Student: How does a small helical binder grip a surface of hydrophobic strand residues bordered by loops rich in glycine, alanine and serine, where there is often little side chain to hold? That is the problem on this PRC-barrel domain-containing protein from Actinoplanes rishiriensis.

The target: MLFSAVMHRRVLTAGWTSELGRVVNLVADPRTTRVVALCVDGPAGDVVHWEDVTSFSPHAVMVRSRWSVGPADGRAAELLRSDHQLIGKRLLTAAGEQIARVTDVDVDTLNGAVNHLVTPDGSVPGRFLLASGSYATVVRPE

The starting binder: SWERDNRRFQEYVAGNPREAIEILETMSITELEAFKRVFERKAGDPANAAAARFVEQYLPIRRARAARLGRDVGTPPSR

Modelled complex:
């Protein structure tokens, strides 16, 4: 599923009618090539960790409880502090080939795997991801 | 743009190497290795060759630091 389809979607939990926030980004770990958290614009905090996401419905991202939206901790907090966001980042191969910015990410909603990084010039397999930081997202050349 | 940022780094290498180092300090080792390759691919131009050599000479400093600390963490850029 393309992450742009989830962007700005409400975050809800069963039995609670007020939205907990809206999805504004994702946090992916380059070491595992998996999403570890969703960034959320909400009053209770800045993220929902992946293990607390229960489903992606057409109208909402469902989470385990009203307490699932909160401050980032653990690996997600570490990645956020080091500027590891993928969407909007310049894409660079380890061979020095400069590619257009990442515009979207294809995520497996069952396990959080990054299937592809999407650019205007095409897609790069998520398994090629090596690092992401202040200068660029770095991928294997092929 | 890529080209503008790369030209600025080349200018710092030539005339203001402290500023060049400050840019490199914001990058991880993986980013630094890829960044060096950007200039190596165009090393027929002396400015690119000099930039590639500068990064190459800097990398051992970062590798030694990472070995001592057990991790590689770039310095976040100023906002």
């Amino acid at each position: 599923m393309l992450f742009s389809a989830v962007m700005h979607r409400r975050v809800l939990t069963a039995g609670w009618t007020s939205e907990l926030g809206r999805v504004v980004n994702l946090v992916a770990d380059p070491r595992t090539t998996r999403v570890v958290a969703l960034c959320v614009d909400g009053p209770a905090g800045d993220v929902v960790h992946w293990e607390d996401v229960t489903s992606f419905s057409p109208h909402a991202v469902m989470v385990r409880s009203r307490w699932s939206v909160g401050p980032a901790d653990g690996r997600a907090a570490e990645l956020l502090r080091s500027d590891h966001q993928l969407i909007g980042k310049r894409l660079l191969t380890a061979a020095g080939e400069q590619i257009a910015r990442v515009t979207d990410v294809d995520v497996d909603t069952l396990n959080g795997a990054v299937n592809h990084l999407v650019t205007p010039d095409g897609s790069v397999p998520g398994r090629f991801l090596l690092a992401s930081g202040s200068y660029a997202t770095v991928v294997r050349p092929e | 743009s890529w080209e503008r940022d790369n030209r600025r780094f080349q200018e710092y290498v030539a005339g203001n190497p402290r500023e060049a180092i400050e840019i490199l300090e914001t990058m991880s080792i993986t980013e630094l290795e890829a960044f060096k390759r950007v200039f190596e691919r165009k090393a027929g131009d002396p400015a690119n060759a000099a930039a590639a050599r500068f990064v190459e000479q800097y990398l051992p400093i970062r590798r030694a630091r990472a070995a001592r600390l057990g991790r590689d963490v770039g310095t976040p850029p100023s906002r």

Tutor: The binder's third helix lies against target L92, V138 and the neighboring loops, while its first helix reaches target R90 and Q98. All structures and outcomes here come from computational prediction, not measurement. Each trial edits the binder and is compared with the parent, the best design so far.

Student: Take T26A with E31D. T26 hydrogen-bonds through its backbone to target S134, while E31 touches target G133 and bonds to the backbone of Y135 and A136. Is predicted affinity left intact?

Tutor: No, it drops sharply. A26 keeps its bond, but D31 only rests against target Y135. Aspartate is probably too short to reach the loop's backbone, though the edits are not separated.

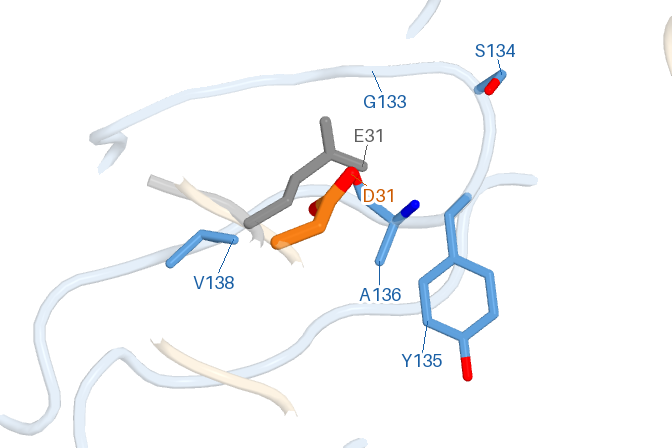
E31D beside target G133 to A136 and V138, with the old side chain gray, the new one orange and the target blue. Dashes in these pictures mark polar contacts in a single prediction; the text counts only contacts that most of the models share.

Student: T30 sits against target A131 and V138. Is T30I likely to reinforce the interaction?

Tutor: Yes, it is predicted to, and this becomes the parent. I30 also reaches target L130, and binder E31 adds a bond to the target's S134 backbone. Replacing a hydroxyl with more hydrocarbon plausibly suits this nonpolar patch.

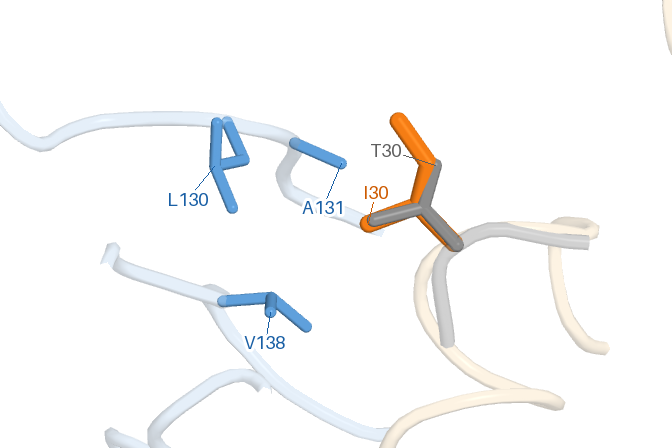
T30I with target L130, A131 and V138.

Student: What about T26N, S28N and G74Y? T26 bonds to target S134, S28 grazes target A131, and G74 has no steady partner. Does the modelled complex tighten or loosen?

Tutor: It tightens, and all three are carried forward. N26 keeps the backbone bond, N28 bonds to the target's S132 backbone, and Y74 brushes target S82. The new bond may help, but no edit can take sole credit.

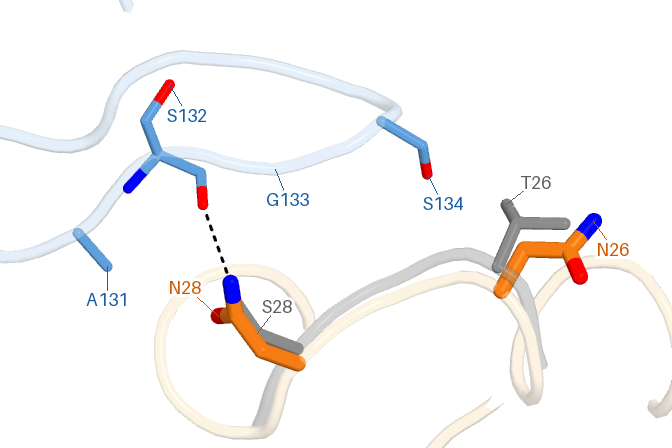
T26N and S28N near target A131 to S134.

Student: N28 has that bond to target S132, and F35 lies against target Y135. Do N28Y and F35S leave predicted binding intact?

Tutor: No, they impair it badly, so the parent stays. Y28 bonds to target H84 and contacts G133. S35 still touches target Y135, but serine presumably covers that ring poorly. Either edit could be responsible.

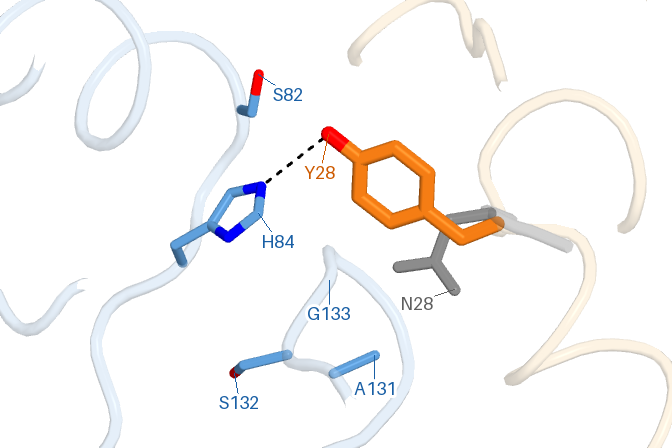
N28Y among target S82, H84 and A131 to G133.

Student: E31 bonds to the backbone of target S134, Y135 and A136. Is E31K predicted to bind more tightly or more loosely?

Tutor: Far more loosely, with no reliable placement on the target. Glutamate's carboxylate can accept hydrogen bonds from backbone NH groups, whereas lysine's ammonium only donates. That probably removes an anchor.

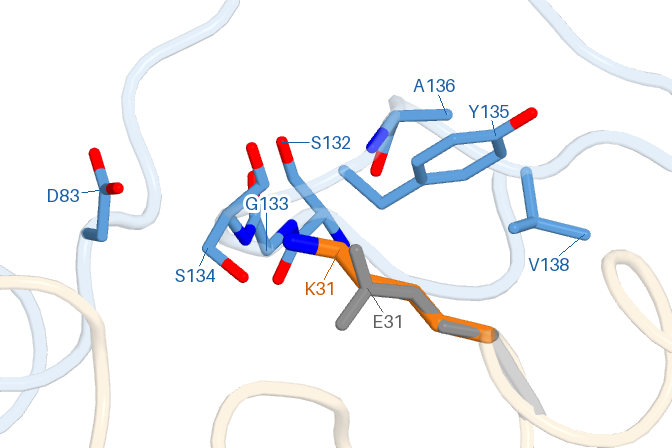
E31K laid onto the parent's pose, near target D83, S132 to A136 and V138.

Student: Q10, in the first helix, has no lasting target contact. Does Q10P preserve the computed affinity?

Tutor: No, it drops. P10 has no partner either, so contacts don't explain it. Proline may disturb the helix carrying binder W2 and D5.

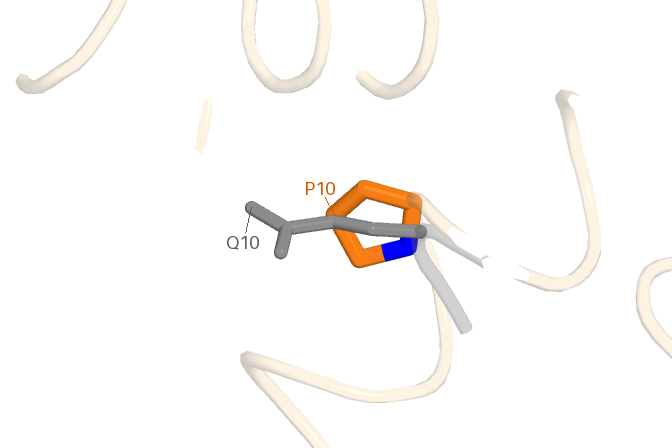
Q10P, with no target residue close enough to draw.

Student: I30 contacts target L130, A131 and V138, F35 meets target Y135, and binder R79 forms a salt bridge with target D83. Are I30R, F35L and R79Y likely to reinforce the interaction?

Tutor: No, they likely undermine it. R30 loses target V138, L35 stays on Y135, and Y79 merely skims target L80. A charge on the nonpolar patch, a smaller side chain at 35 and the missing salt bridge could each contribute.

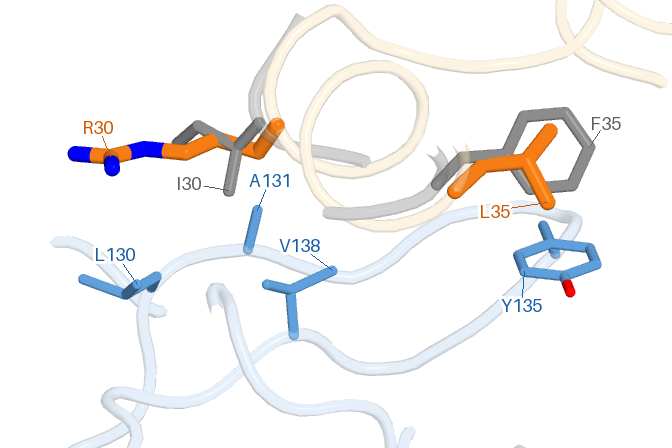
I30R and F35L with target L130, A131, Y135 and V138.

Student: R37 leans on target A95, and P76 lightly touches target R81 and D83. Do R37P and P76N tighten or loosen the modelled complex?

Tutor: They loosen it greatly. P37 still meets target A95 and N76 bonds to the target's R81 backbone, but binder W2 loses target L91, L92 and Q98. Proline may distort the third helix and shift the binder.

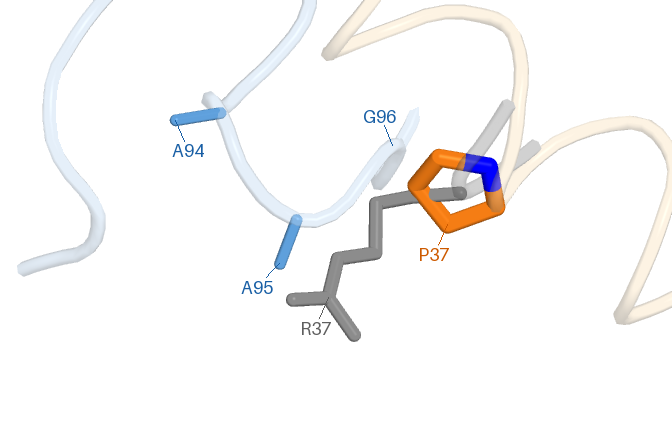
R37P beside target A94, A95 and G96.

Student: W2 spreads over target R90, L91, L92, Q98 and Y135, and E31 holds the backbone of target S134 to A136. Does predicted binding survive W2Q with E31L?

Tutor: It is heavily impaired. Q2 touches target R90 and bonds to Q98, while L31 lies against target A131 to G133 and V138. Leucine's side chain cannot hydrogen-bond, and its packing seems a poor replacement, though losing tryptophan may also matter.

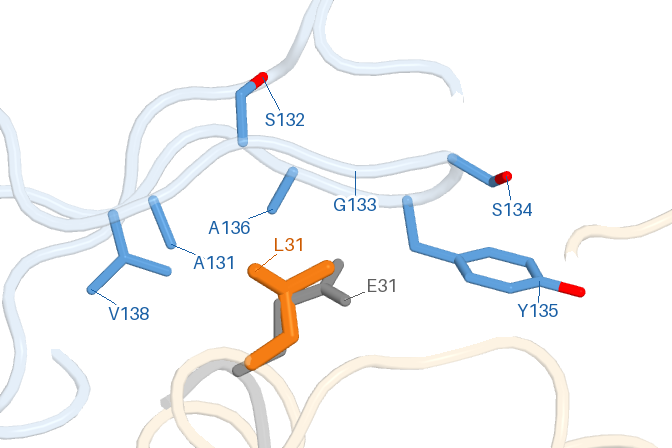
E31L with target A131 to A136 and V138.

Student: Consider E31D, F35Y and R37A, where the old residues hold the target's S134 to A136 backbone, Y135 and A95, respectively. Is the predicted binding tighter or looser?

Tutor: Much looser, and no dependable arrangement emerges. The shortened acid is a suspect again, but its companions cannot be judged separately.

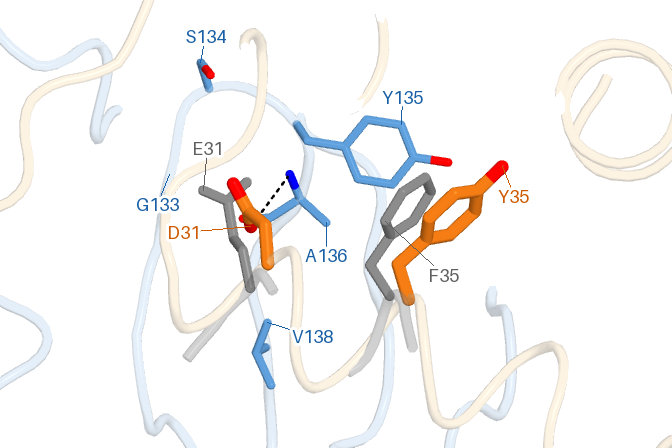
E31D and F35Y near target G133 to A136 and V138.

Student: N28 bonds to the backbone of target S132, and R71 has no steady target contact. Do N28Y and R71L leave predicted affinity intact?

Tutor: It actually increases, giving a new parent. Y28 lies across target A131, S132 and G133, where small residues may let a flat ring approach closely. L71 has no partner, but nearby D72 gains a salt bridge with target R31, and Y74 reaches target P30. Either edit may help, and F35S now looks the likelier culprit in the earlier N28Y trial.

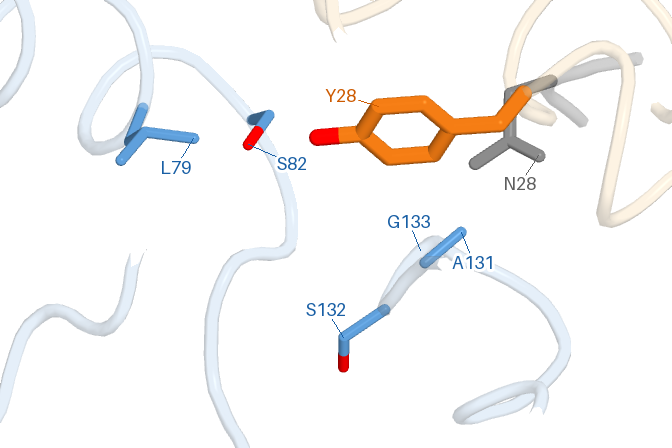
N28Y with target L79, S82 and A131 to G133.

Student: F35 contacts target Y135, R41 rests on target G96, and binder R79 just reaches target R81. Are F35E, R41M and R79M likely to reinforce the interaction?

Tutor: No, they are predicted to undermine it severely, leaving the binder's position uncertain. Putting a charge where a nonpolar ring meets target Y135 is a plausible cause, though not an isolated one.

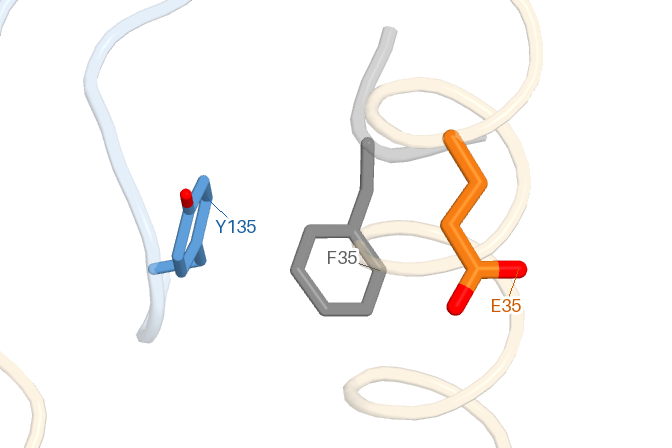
F35E laid onto the parent's pose beside target Y135.

Student: With R41 against target G96, does R41K alone tighten or loosen the modelled complex?

Tutor: Neither; it is about the same, so the parent stays. K41 keeps that contact, suggesting that either long, positive side chain serves.

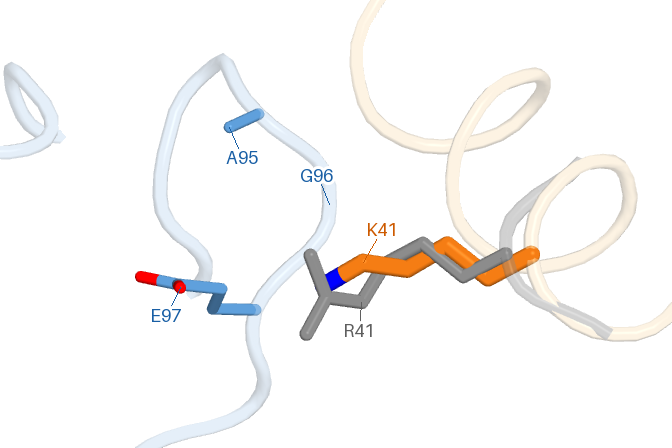
R41K near target A95, G96 and E97.

Student: D5 forms a salt bridge with target R90, and E31 bonds to the target's loop backbone. Y74 touches target P30 and R31, and its backbone bonds to target R75. Do D5I, E31Q and Y74L leave predicted binding intact?

Tutor: No, it suffers greatly, and the complex cannot be modelled with confidence. Two negative charges and a ring go together, so the cause is unclear. Glutamine has glutamate's reach but may accept backbone bonds less well.

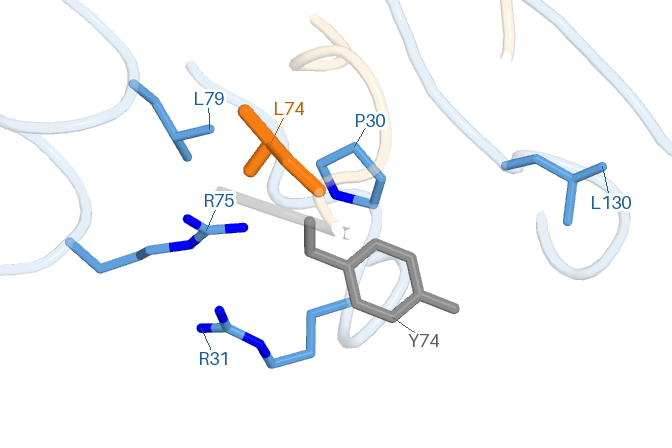
Y74L laid onto the parent's pose among target P30, R31, R75, L79 and L130.

Student: N26 bonds through its backbone to target S134. Is N26D a tighter or looser predicted binder?

Tutor: Neither; it roughly matches the parent and is not kept. The bond persists, as it does with threonine and alanine, presumably because it needs no particular side chain.

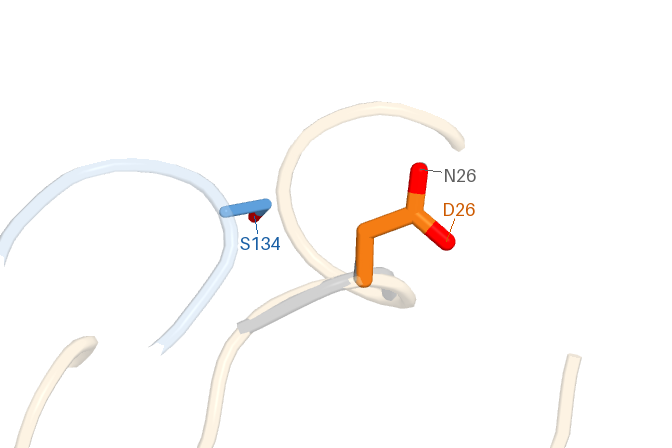
N26D beside target S134.

Student: In this parent, N6 bonds to target Y135 and Y28 covers target A131 to G133. Do N6D and Y28I preserve computed affinity?

Tutor: No, it falls steeply. D6 bonds to target Q98 instead, and I28 only grazes target A131 and S132. A branched side chain may fit this loop less well than a ring, but the switch at 6 could also be costly.

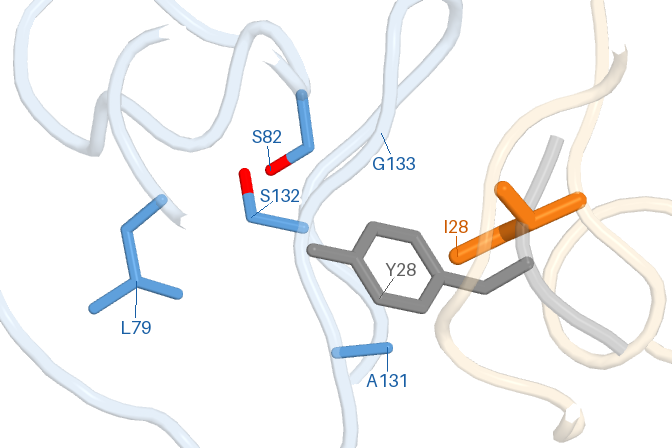
Y28I with target L79, S82 and A131 to G133.

Student: A34 nestles against target L92, A94 and V138, and F35 meets target Y135. Are A34R and F35W likely to reinforce the interaction?

Tutor: No, they are expected to undermine it badly, and no trustworthy placement results. Both add bulk, and arginine probably cannot fit the nonpolar space that holds alanine.

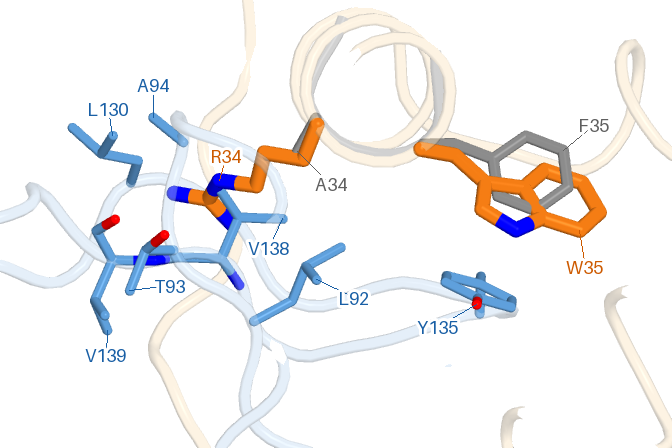
A34R and F35W laid onto the parent's pose near target L92 to A94, L130, Y135, V138 and V139.

Student: W2 touches target R90, L91, L92, Q98 and Y135. Does W2F tighten or loosen the modelled complex?

Tutor: Neither, to any clear degree, and the parent stays. F2 gives up the target's leucines but keeps R90, Q98 and Y135, so a smaller ring seems sufficient.

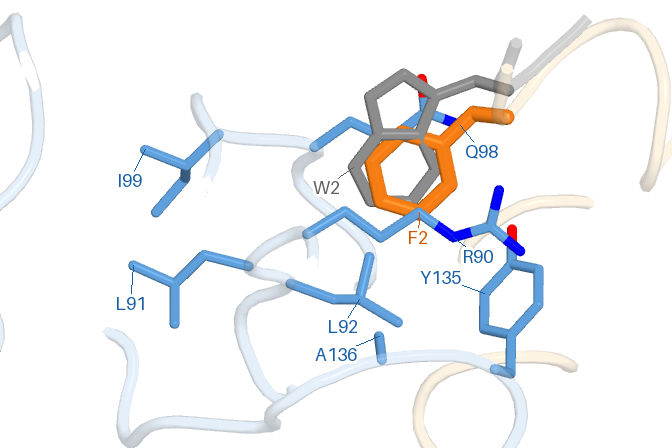
W2F with target R90 to L92, Q98, I99, Y135 and A136.

Student: Which design is best overall?

Tutor: The one carrying T26N, S28Y, T30I, R71L and G74Y. Its modelled interface is confident, and it is predicted to bind far better than the start.

Its sequence: SWERDNRRFQEYVAGNPREAIEILENMYIIELEAFKRVFERKAGDPANAAAARFVEQYLPIRRARAARLGLDVYTPPSR

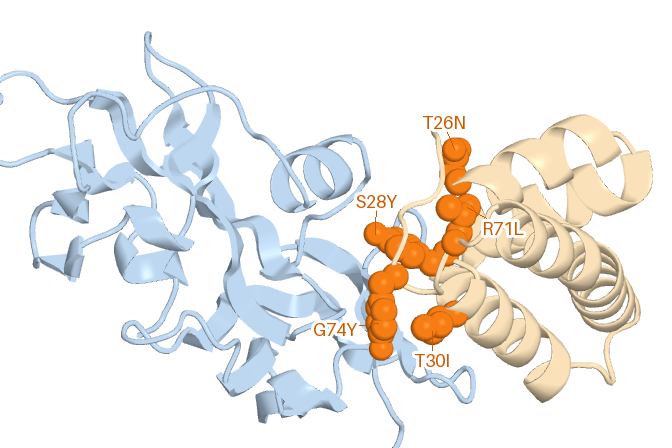
The final complex, with the target pale blue, the binder pale orange and the changed side chains as orange spheres.

Student: What does this target want from a binder?

Tutor: The predictions favor glutamate at binder position 31, bonding to the backbone of target S134 to A136. Every variant replacing it fares far worse, although only lysine is tried alone. They also favor isoleucine at 30, against target L130, A131 and V138.

With less certainty, since these change only alongside other edits, they favor tyrosine at 28 over the target's A131 to G133, small alanine at 34 and phenylalanine at 35 against target Y135. Binder D5 and D72 pair with target R90 and R31, and Y74 adds contact beside the latter.

There is latitude for tryptophan or phenylalanine at 2, asparagine or aspartate at 26, and arginine or lysine at 41. The predictions argue against proline within the contacting helices, charge at 30, 34 or 35, and shortening or neutralizing the acid at 31.